# Designing a minibinder against free methionine-R-sulfoxide reductase

The target is free methionine-R-sulfoxide reductase: MTTDYSELANTIRALTHGETDTVALMATVACEVHHSDDRFDWTGFYRVTAPEVLKIGPYQGGHGCLVIPFSKGVCGACATQKRVQLVGDVEAFPGHIACSSSTRSELVLPVVSGDGTLLGVFDIDSNQPDAFTERDAEALTAILNEVFAHAR

The starting binder is: GLKGMTAEELEKLFKKKFKKAMKLAKKNGDKKAIKKLKRREIVFEVLMQNAAFGQWKKAGFKNKDAYLAYTIKILINFLKKLLKKLEAQ

Backbone model:
């Protein structure tokens, strides 16, 4: 199953046009991305709220971990490296934090404002193994860069 | 195209295409299309509320109608693509 990322980007742009509030942007992006593809079983943001600390932000799906240090999990690796983490098998990922026992694969992307500040990470979990591709990562990165360019 | 259409004309076109798409999705038994259509109807209503609350000013549009014309065209393009898929089934 393949998400039409141009349609997704256009819808998110329409909903967020003129908005700069980070929480509103995160809530809107999480909602639209989560419901765009049956592969996405949990979709949400973790925000940088203190040095090397991620705390749960807006999300869709079941409950997630409230706090993730940069030293732990796929989200922590993403925040530390400021680089996309594409994990086909979470059980093979060293230091994986199992916030949900049903998660099999995970895609985590850094969320960077236009001035270069790391605002947090965008985390998508799938209950399907090897659910994500480089195409997903590229398309979602482009959406995040556009949406959060002027986030405050 | 949609070039030159007023916000009022675009609203009517959205509603017409939405009704056609929903009718066809139900006829086809396409539950995924029905779900997508319901979500896009919600997006349409959110855009109307955003316009009423002045979002067009924040987005830099000259007036509410310009904002609505821009945003509704995006939804109509979604409906056109979905209709093609439903008609091919």
């Amino acid at each position: 199953m393949t998400t039409d990322y141009s349609e997704l980007a256009n819808t998110i742009r329409a909903l967020t046009h003129g908005e700069t509030d980070t929480v509103a942007l995160m809530a809107t992006v999480a909602c639209e991305v989560h419901h765009s593809d049956d592969r996405f079983d949990w979709t949400g943001f973790y925000r940088v709220t203190a040095p090397e600390v991620l705390k749960i932000g807006p999300y869709q799906g079941g409950h997630g971990c409230l706090v993730i240090p940069f030293s732990k999990g796929v989200c922590g690796a993403c925040a530390t490296q400021k680089r996309v983490q594409l994990v086909g098998d979470v059980e093979a990922f060293p230091g994986h934090i199992a916030c949900s026992s049903s998660t099999r694969s995970e895609l985590v992307l850094p969320v960077v404002s236009g001035d270069g500040t790391l605002l947090g990470v965008f985390d998508i979990d799938s209950n399907q193994p090897d659910a994500f591709t480089e195409r997903d990562a590229e398309a979602l990165t482009a959406i995040l860069n556009e949406v959060f360019a002027h986030a405050r | 195209g949609l070039k030159g259409m007023t916000a009022e004309e675009l609203e009517k076109l959205f509603k017409k295409k939405f009704k056609k798409a929903m009718k066809l999705a139900k006829k086809n038994g396409d539950k995924k299309a029905i779900k997508k259509l319901k979500r896009r109807e919600i997006v349409f209503e959110v855009l109307m509320q955003n316009a009423a609350f002045g979002q067009w000013k924040k987005a830099g549009f000259k007036n509410k109608d310009a904002y609505l014309a821009y945003t509704i065209k995006i939804l109509i393009n979604f409906l056109k693509k979905l209709l093609k898929k439903l008609e091919a089934q």

Nothing here is measured at the bench; all structures and effects on binding are computed predictions.

## Helices 4 and 2 of the binder

Is the starting binder, our first reference, likely to gain or lose affinity with p.Ile74Val and p.Ile76Val?

Result: Likely to gain, so this design becomes the reference. In helix 4, binder Ile74 rests against target Asn10 and Ala14, while the shorter valine reaches only Asn10. Position 76 has no lasting contact either way, and the contacts do not explain the gain.

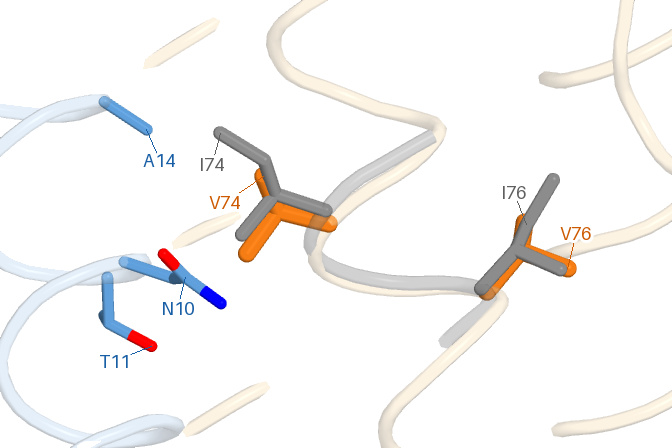
Mutations p.Ile74Val and p.Ile76Val, with old side chains gray, new ones orange, and target Asn10, Thr11 and Ala14 blue. Each close-up shows one of several predicted models, with close polar atoms joined by dashes; a bond that most other predictions lack is treated as absent in the text.

Would you estimate that p.Lys3Glu with p.Lys32Ser strengthens, weakens or preserves binding?

Result: Preserves it, by this estimate, and the reference stays. Binder loop position 3 never settles against the target, and Ser32 in helix 2 gives up only a glancing contact with target Asp38.

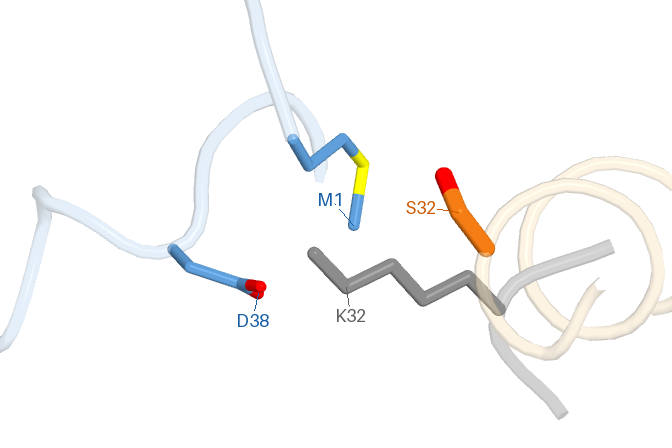
Mutation p.Lys32Ser with target Met1 and Asp38.

Do p.Arg39Ile, p.Val43Asn and p.Lys58Leu raise, lower or preserve binding?

Result: They lower predicted binding sharply and are dropped. In the reference, binder Arg39 forms a salt bridge with target Glu32 and leans on His35. Binder Val43 sits against target Thr11 and Leu15, while Lys58 in helix 3 grazes target Gly18. The design cannot be placed reliably, but losing a charge pair and putting a polar group beside leucine are plausible costs.

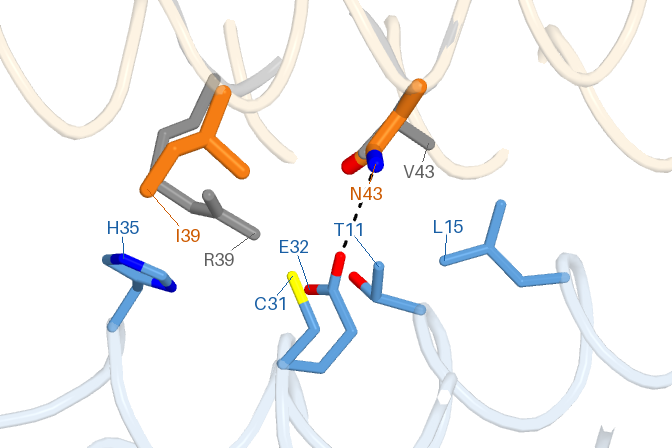
Mutations p.Val43Asn and p.Arg39Ile with target Thr11, Leu15, Glu32 and His35.

## Around target Leu15, His17 and Glu32

Is a design with p.Lys32Asn, p.Leu47Phe and p.Phe61Asn likely to gain or lose affinity?

Result: Likely to gain, and all three carry forward. In helix 2, Phe47 covers target Ala14 and Leu15, where leucine met only Leu15; the larger ring may suit this nonpolar patch. Binder loop residue Asn61 turns a faint contact with target His17 into a hydrogen bond, and Asn32 makes no stable contact. Binder Tyr67 also meets target His17, while binder Tyr70 and Val74 replace Thr71 against target Ala14. No single mutation can be credited.

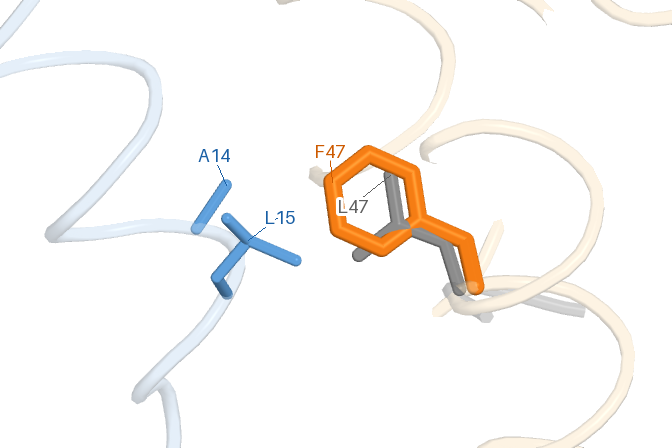
Mutation p.Leu47Phe with target Ala14 and Leu15.

What is your estimate for p.Arg39Pro, p.Gln55Thr and p.Phe78Tyr: stronger, weaker or unchanged binding?

Result: Much weaker, by this estimate, so the reference holds. Binder Arg39 had paired with target Glu32, Gln55 in helix 3 had hydrogen-bonded to the backbone of target His17 and Gly18, and Phe78 in helix 4 had lain against target Glu7. No dependable complex emerges. Proline removes the charge and may also distort helix 2.

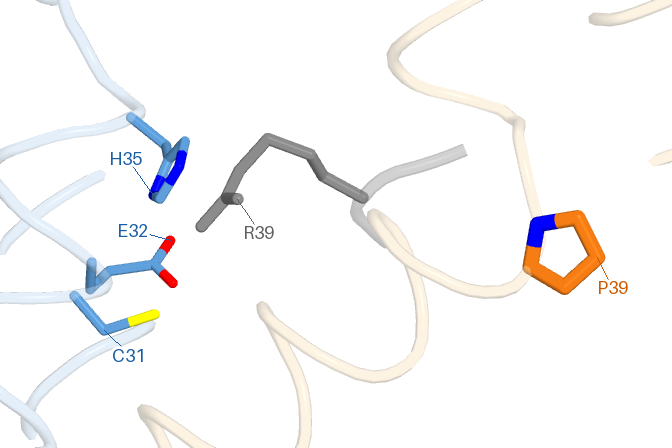
Mutation p.Arg39Pro, laid onto the reference's pose, with target Cys31, Glu32 and His35.

Does binding rise, fall or hold with p.Arg39Thr, p.Ala59Ser, p.Val74Tyr and p.Phe78His?

Result: It is predicted to fall steeply, and none is kept. Besides binder Arg39 and Phe78, this alters Ala59, which meets target His17, and Val74, which meets target Asn10 and Ala14. Tyrosine may crowd that spot, though the new arrangement is too uncertain to tell.

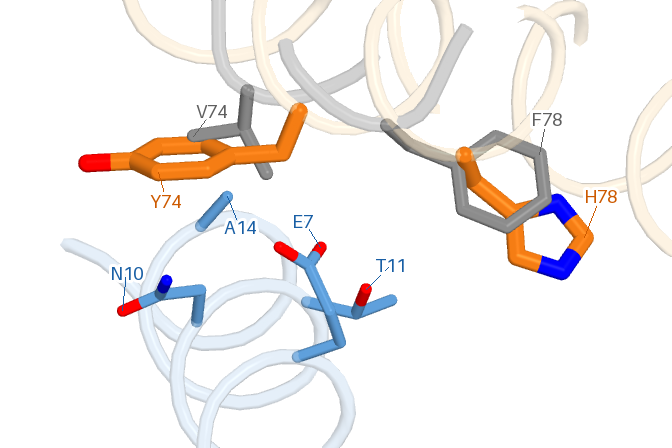
Mutations p.Val74Tyr and p.Phe78His with target Glu7, Asn10 and Ala14.

Are p.Gln55Thr, p.Lys58Leu, p.Ala59Ser and p.Val74Ile likely to add or cost affinity?

Result: Likely to cost a great deal, leaving the reference unchanged. Three mutations alter helix 3 where it faces target His17 and Gly18, and the fourth restores isoleucine beside target Asn10 and Ala14. The new contacts are unresolved, but threonine may be too short for glutamine's bonds to the target backbone.

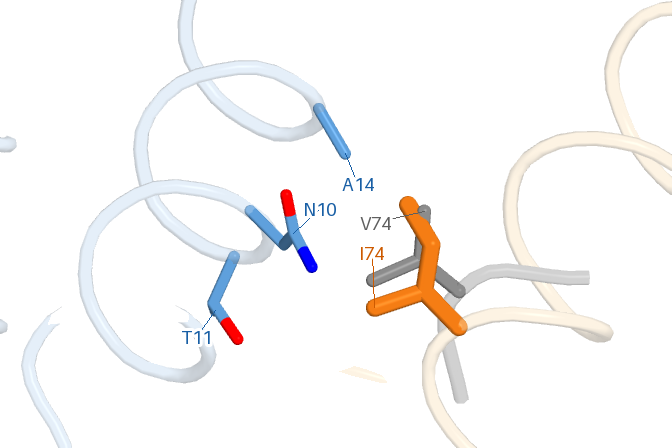
Mutation p.Val74Ile with target Asn10, Thr11 and Ala14.

## From target Glu7 to Glu19

Would you expect p.Arg40Lys to strengthen, weaken or preserve binding?

Result: Strengthen, by this estimate, making it the new reference. In helix 2, Arg40 pairs with target Glu32, whereas Lys40 pairs with target Glu7 and hydrogen-bonds to target Thr11. Since binder Arg39 already engages target Glu32, the charge may be more useful on a separate acid.

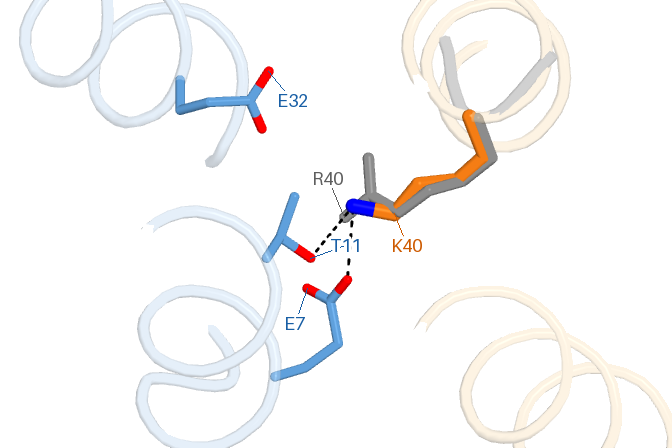
Mutation p.Arg40Lys with target Glu7, Thr11 and Glu32.

Do p.Arg39Asn, p.Val43Met and p.Val46Trp raise, lower or preserve binding?

Result: They greatly lower predicted binding and are discarded. Asparagine cannot keep the salt bridge to target Glu32, and both binder valines had nestled against target Leu15, where larger groups may not fit. With no trustworthy placement, the cause stays open.

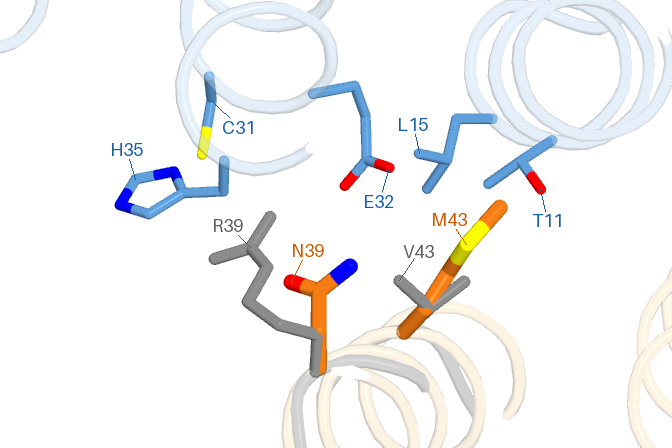
Mutations p.Arg39Asn and p.Val43Met, laid onto the reference's pose, with target Thr11, Leu15, Glu32 and His35.

Is the p.Gln55Tyr design likely to gain or lose affinity?

Result: Likely to lose, so glutamine stays. Tyrosine hydrogen-bonds to target Glu19 instead of the backbone of target His17, which now bonds to the backbone of binder Ala59. The slimmer, flexible glutamine may fit this target loop better.

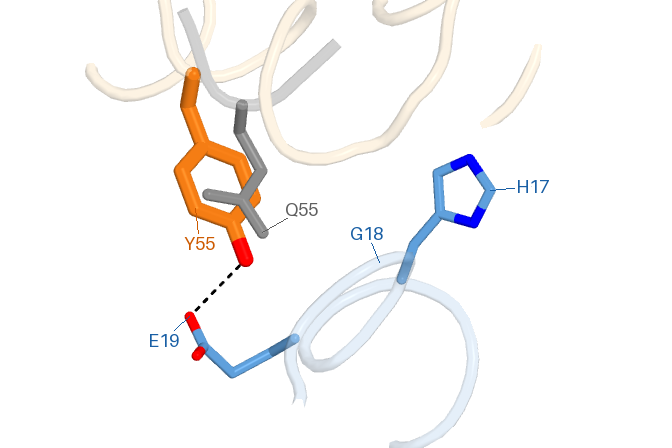
Mutation p.Gln55Tyr with target His17, Gly18 and Glu19.

By your estimate, do p.Arg39Thr, p.Lys40Glu and p.Lys81Glu strengthen, weaken or preserve binding?

Result: They weaken it severely in the prediction, and the reference stands. The original residues form salt bridges with target Glu32, Glu7 and Asp4, respectively. The design finds no convincing position, plausibly because one positive charge vanishes and the others become negative beside target acids.

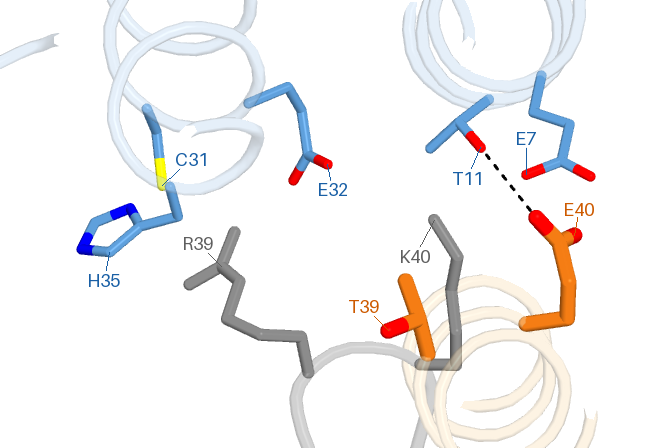
Mutations p.Lys40Glu and p.Arg39Thr with target Glu7, Thr11, Glu32 and His35.

Does binding rise, fall or hold with p.Lys40Arg, p.Val43Met and p.Thr71Phe?

Result: Predicted binding falls far, and the design is set aside. It gives up the lysine that reaches target Glu7 and Thr11, and adds bulk near target Leu15 and Ala14, the latter only brushed by Thr71 in helix 4. Crowding is possible, but the new geometry is unreliable.

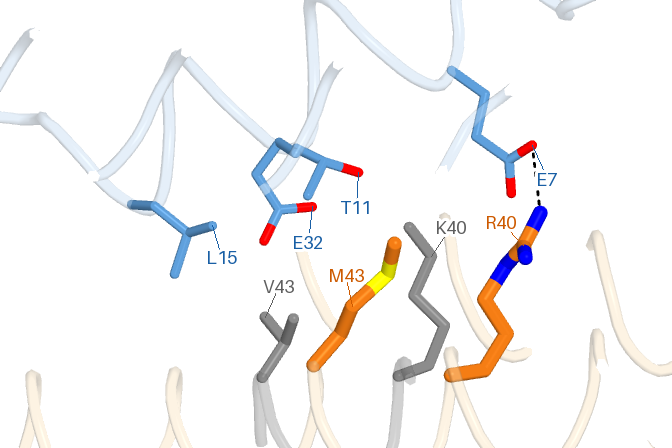
Mutations p.Val43Met and p.Lys40Arg with target Glu7, Thr11, Leu15 and Glu32.

Are p.Asn50Arg, p.Phe53Ala, p.Asn61Phe and p.Glu87Lys likely to add or cost affinity?

Result: Likely to add, and all four enter the reference. In helix 2, Asn50 only skims target Leu15, while the longer Arg50 hydrogen-bonds to its backbone. Binder Phe61 lies against target His17 instead of hydrogen-bonding to it, and positions 53 and 87 remain without stable contacts. The backbone of binder Ala59 gains a bond to target His17 as binder Gln55 loses its own. Binder Lys40 loses its bond to target Thr11, and binder Val46 leaves target Leu15. Arginine's reach may help, but its effect is not isolated.

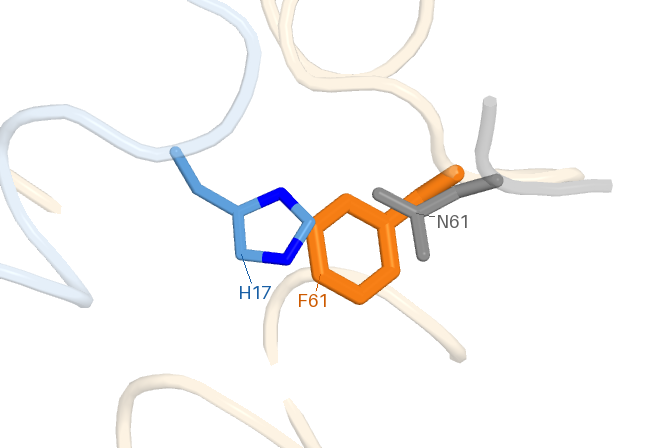
Mutation p.Asn61Phe with target His17.

## The target's N-terminal end and Asp38

Would you estimate that p.Asn32Lys, p.Lys40Tyr and p.Phe47Leu strengthen, weaken or preserve binding?

Result: Weaken, by this estimate, so none is adopted. Binder position 32 meets target Met1 either way. Tyr40 rests against target Glu7, replacing the salt bridge with a hydrogen bond, and Leu47 scarcely reaches target Ala14 and Leu15. Binder Tyr70 also leaves target Ala14. New contacts from binder Val43 to target Thr11 and binder Phe78 to target Asn10 apparently fail to compensate.

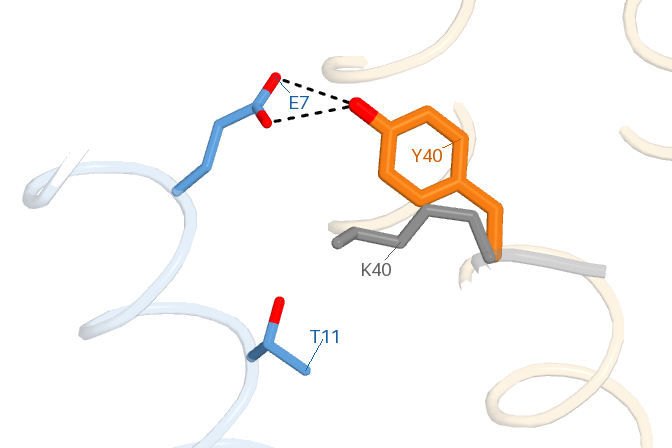
Mutation p.Lys40Tyr with target Glu7 and Thr11.

Do p.Asn32Lys, p.Lys40Tyr, p.Thr71Asp and p.Phe78Met raise, lower or preserve binding?

Result: They lower modelled binding drastically and are dropped. Binder Tyr40 again offers target Glu7 a hydrogen bond without a charge. Binder positions 32, 71 and 78 keep their contacts with target Met1, Ala14 (faintly) and Glu7, and binder Ala59 settles against target His17. Aspartate may be unwelcome near a nonpolar patch, but the contacts do not explain so large a loss.

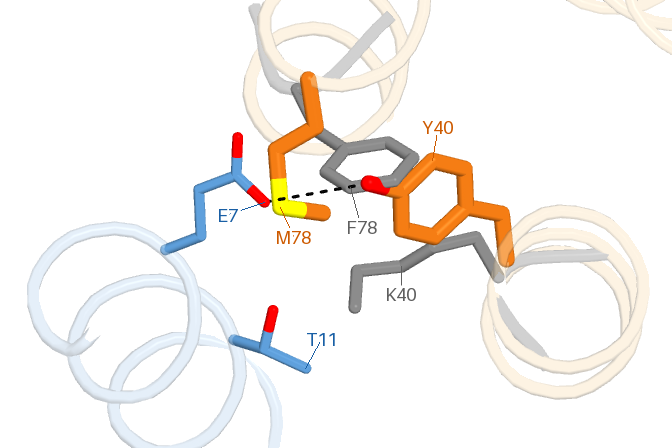
Mutations p.Lys40Tyr and p.Phe78Met with target Glu7 and Thr11.

Is a design with p.Lys35Arg, p.Phe61Asn and p.Lys81Ile likely to gain or lose affinity?

Result: Likely to lose heavily, so the reference remains. In helix 2, Arg35 swaps lysine's salt bridge with target Asp38 for a bond to the backbone of target His35. In helix 4, Ile81 abandons the bridge to target Asp4. Binder Asn61 trades packing for a hydrogen bond at target His17, which binder Ala59 and Tyr67 now lean against. The lost charge pairs may outweigh these additions.

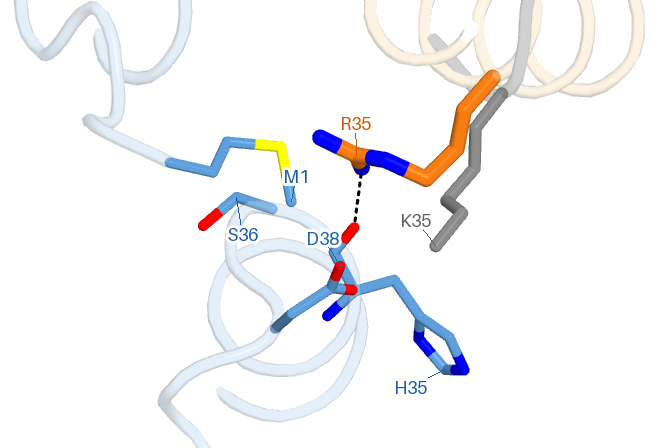
Mutation p.Lys35Arg with target Met1, His35 and Asp38.

What is your estimate for p.Lys35Arg with p.Lys58His: stronger, weaker or unchanged binding?

Result: Weaker, by this estimate, and neither is kept. Binder Arg35 retains the salt bridge to target Asp38, but His58 only hydrogen-bonds to target Glu19, where lysine formed a salt bridge. Binder Lys40 also loses its bridge to target Glu7. Reduced charge pairing is again a plausible cause.

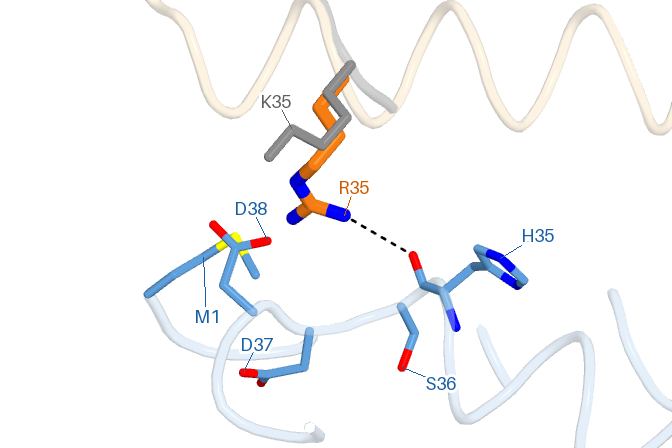
Mutation p.Lys35Arg with target His35, Asp37 and Asp38.

## The whole interface

The best design carries p.Lys32Asn, p.Arg40Lys, p.Leu47Phe, p.Asn50Arg, p.Phe53Ala, p.Ile74Val, p.Ile76Val and p.Glu87Lys, and is predicted to bind far better than the start.

Its sequence is: GLKGMTAEELEKLFKKKFKKAMKLAKKNGDKNAIKKLKRKEIVFEVFMQRAAAGQWKKAGFKNKDAYLAYTIKVLVNFLKKLLKKLKAQ

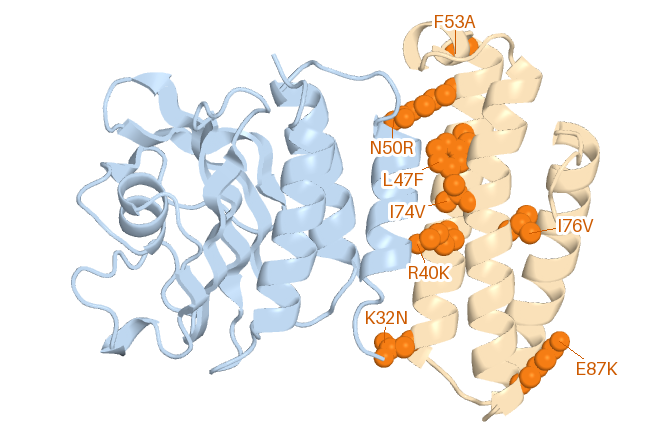
The final complex, with the target pale blue, the binder pale orange and side chains that differ from the start as orange spheres.

The predictions favor positive side chains facing the target's acids: binder Lys35, Arg39, Lys40, Lys58 and Lys81 pair with target Asp38, Glu32, Glu7, Glu19 and Asp4, respectively. Lysine over arginine at position 40 is the only gain traced to one mutation. Every design replacing Arg39 fares far worse, though always alongside other mutations.

Around target Asn10, Ala14 and Leu15, the predictions favor the binder's compact Val43 and Val74, aromatic Phe47, and a long hydrogen-bond donor in Arg50. Binder Phe61 and Tyr70 set rings against target His17, binder Ala59 bonds to it through its backbone, and binder Phe78 covers target Glu7.

The predictions disfavor tyrosine at binder position 55. Less certainly, because the mutations come in groups, they argue against removing or reversing the paired positive charges, shrinking Phe47, or adding bulk at positions 43, 46, 71 and 74.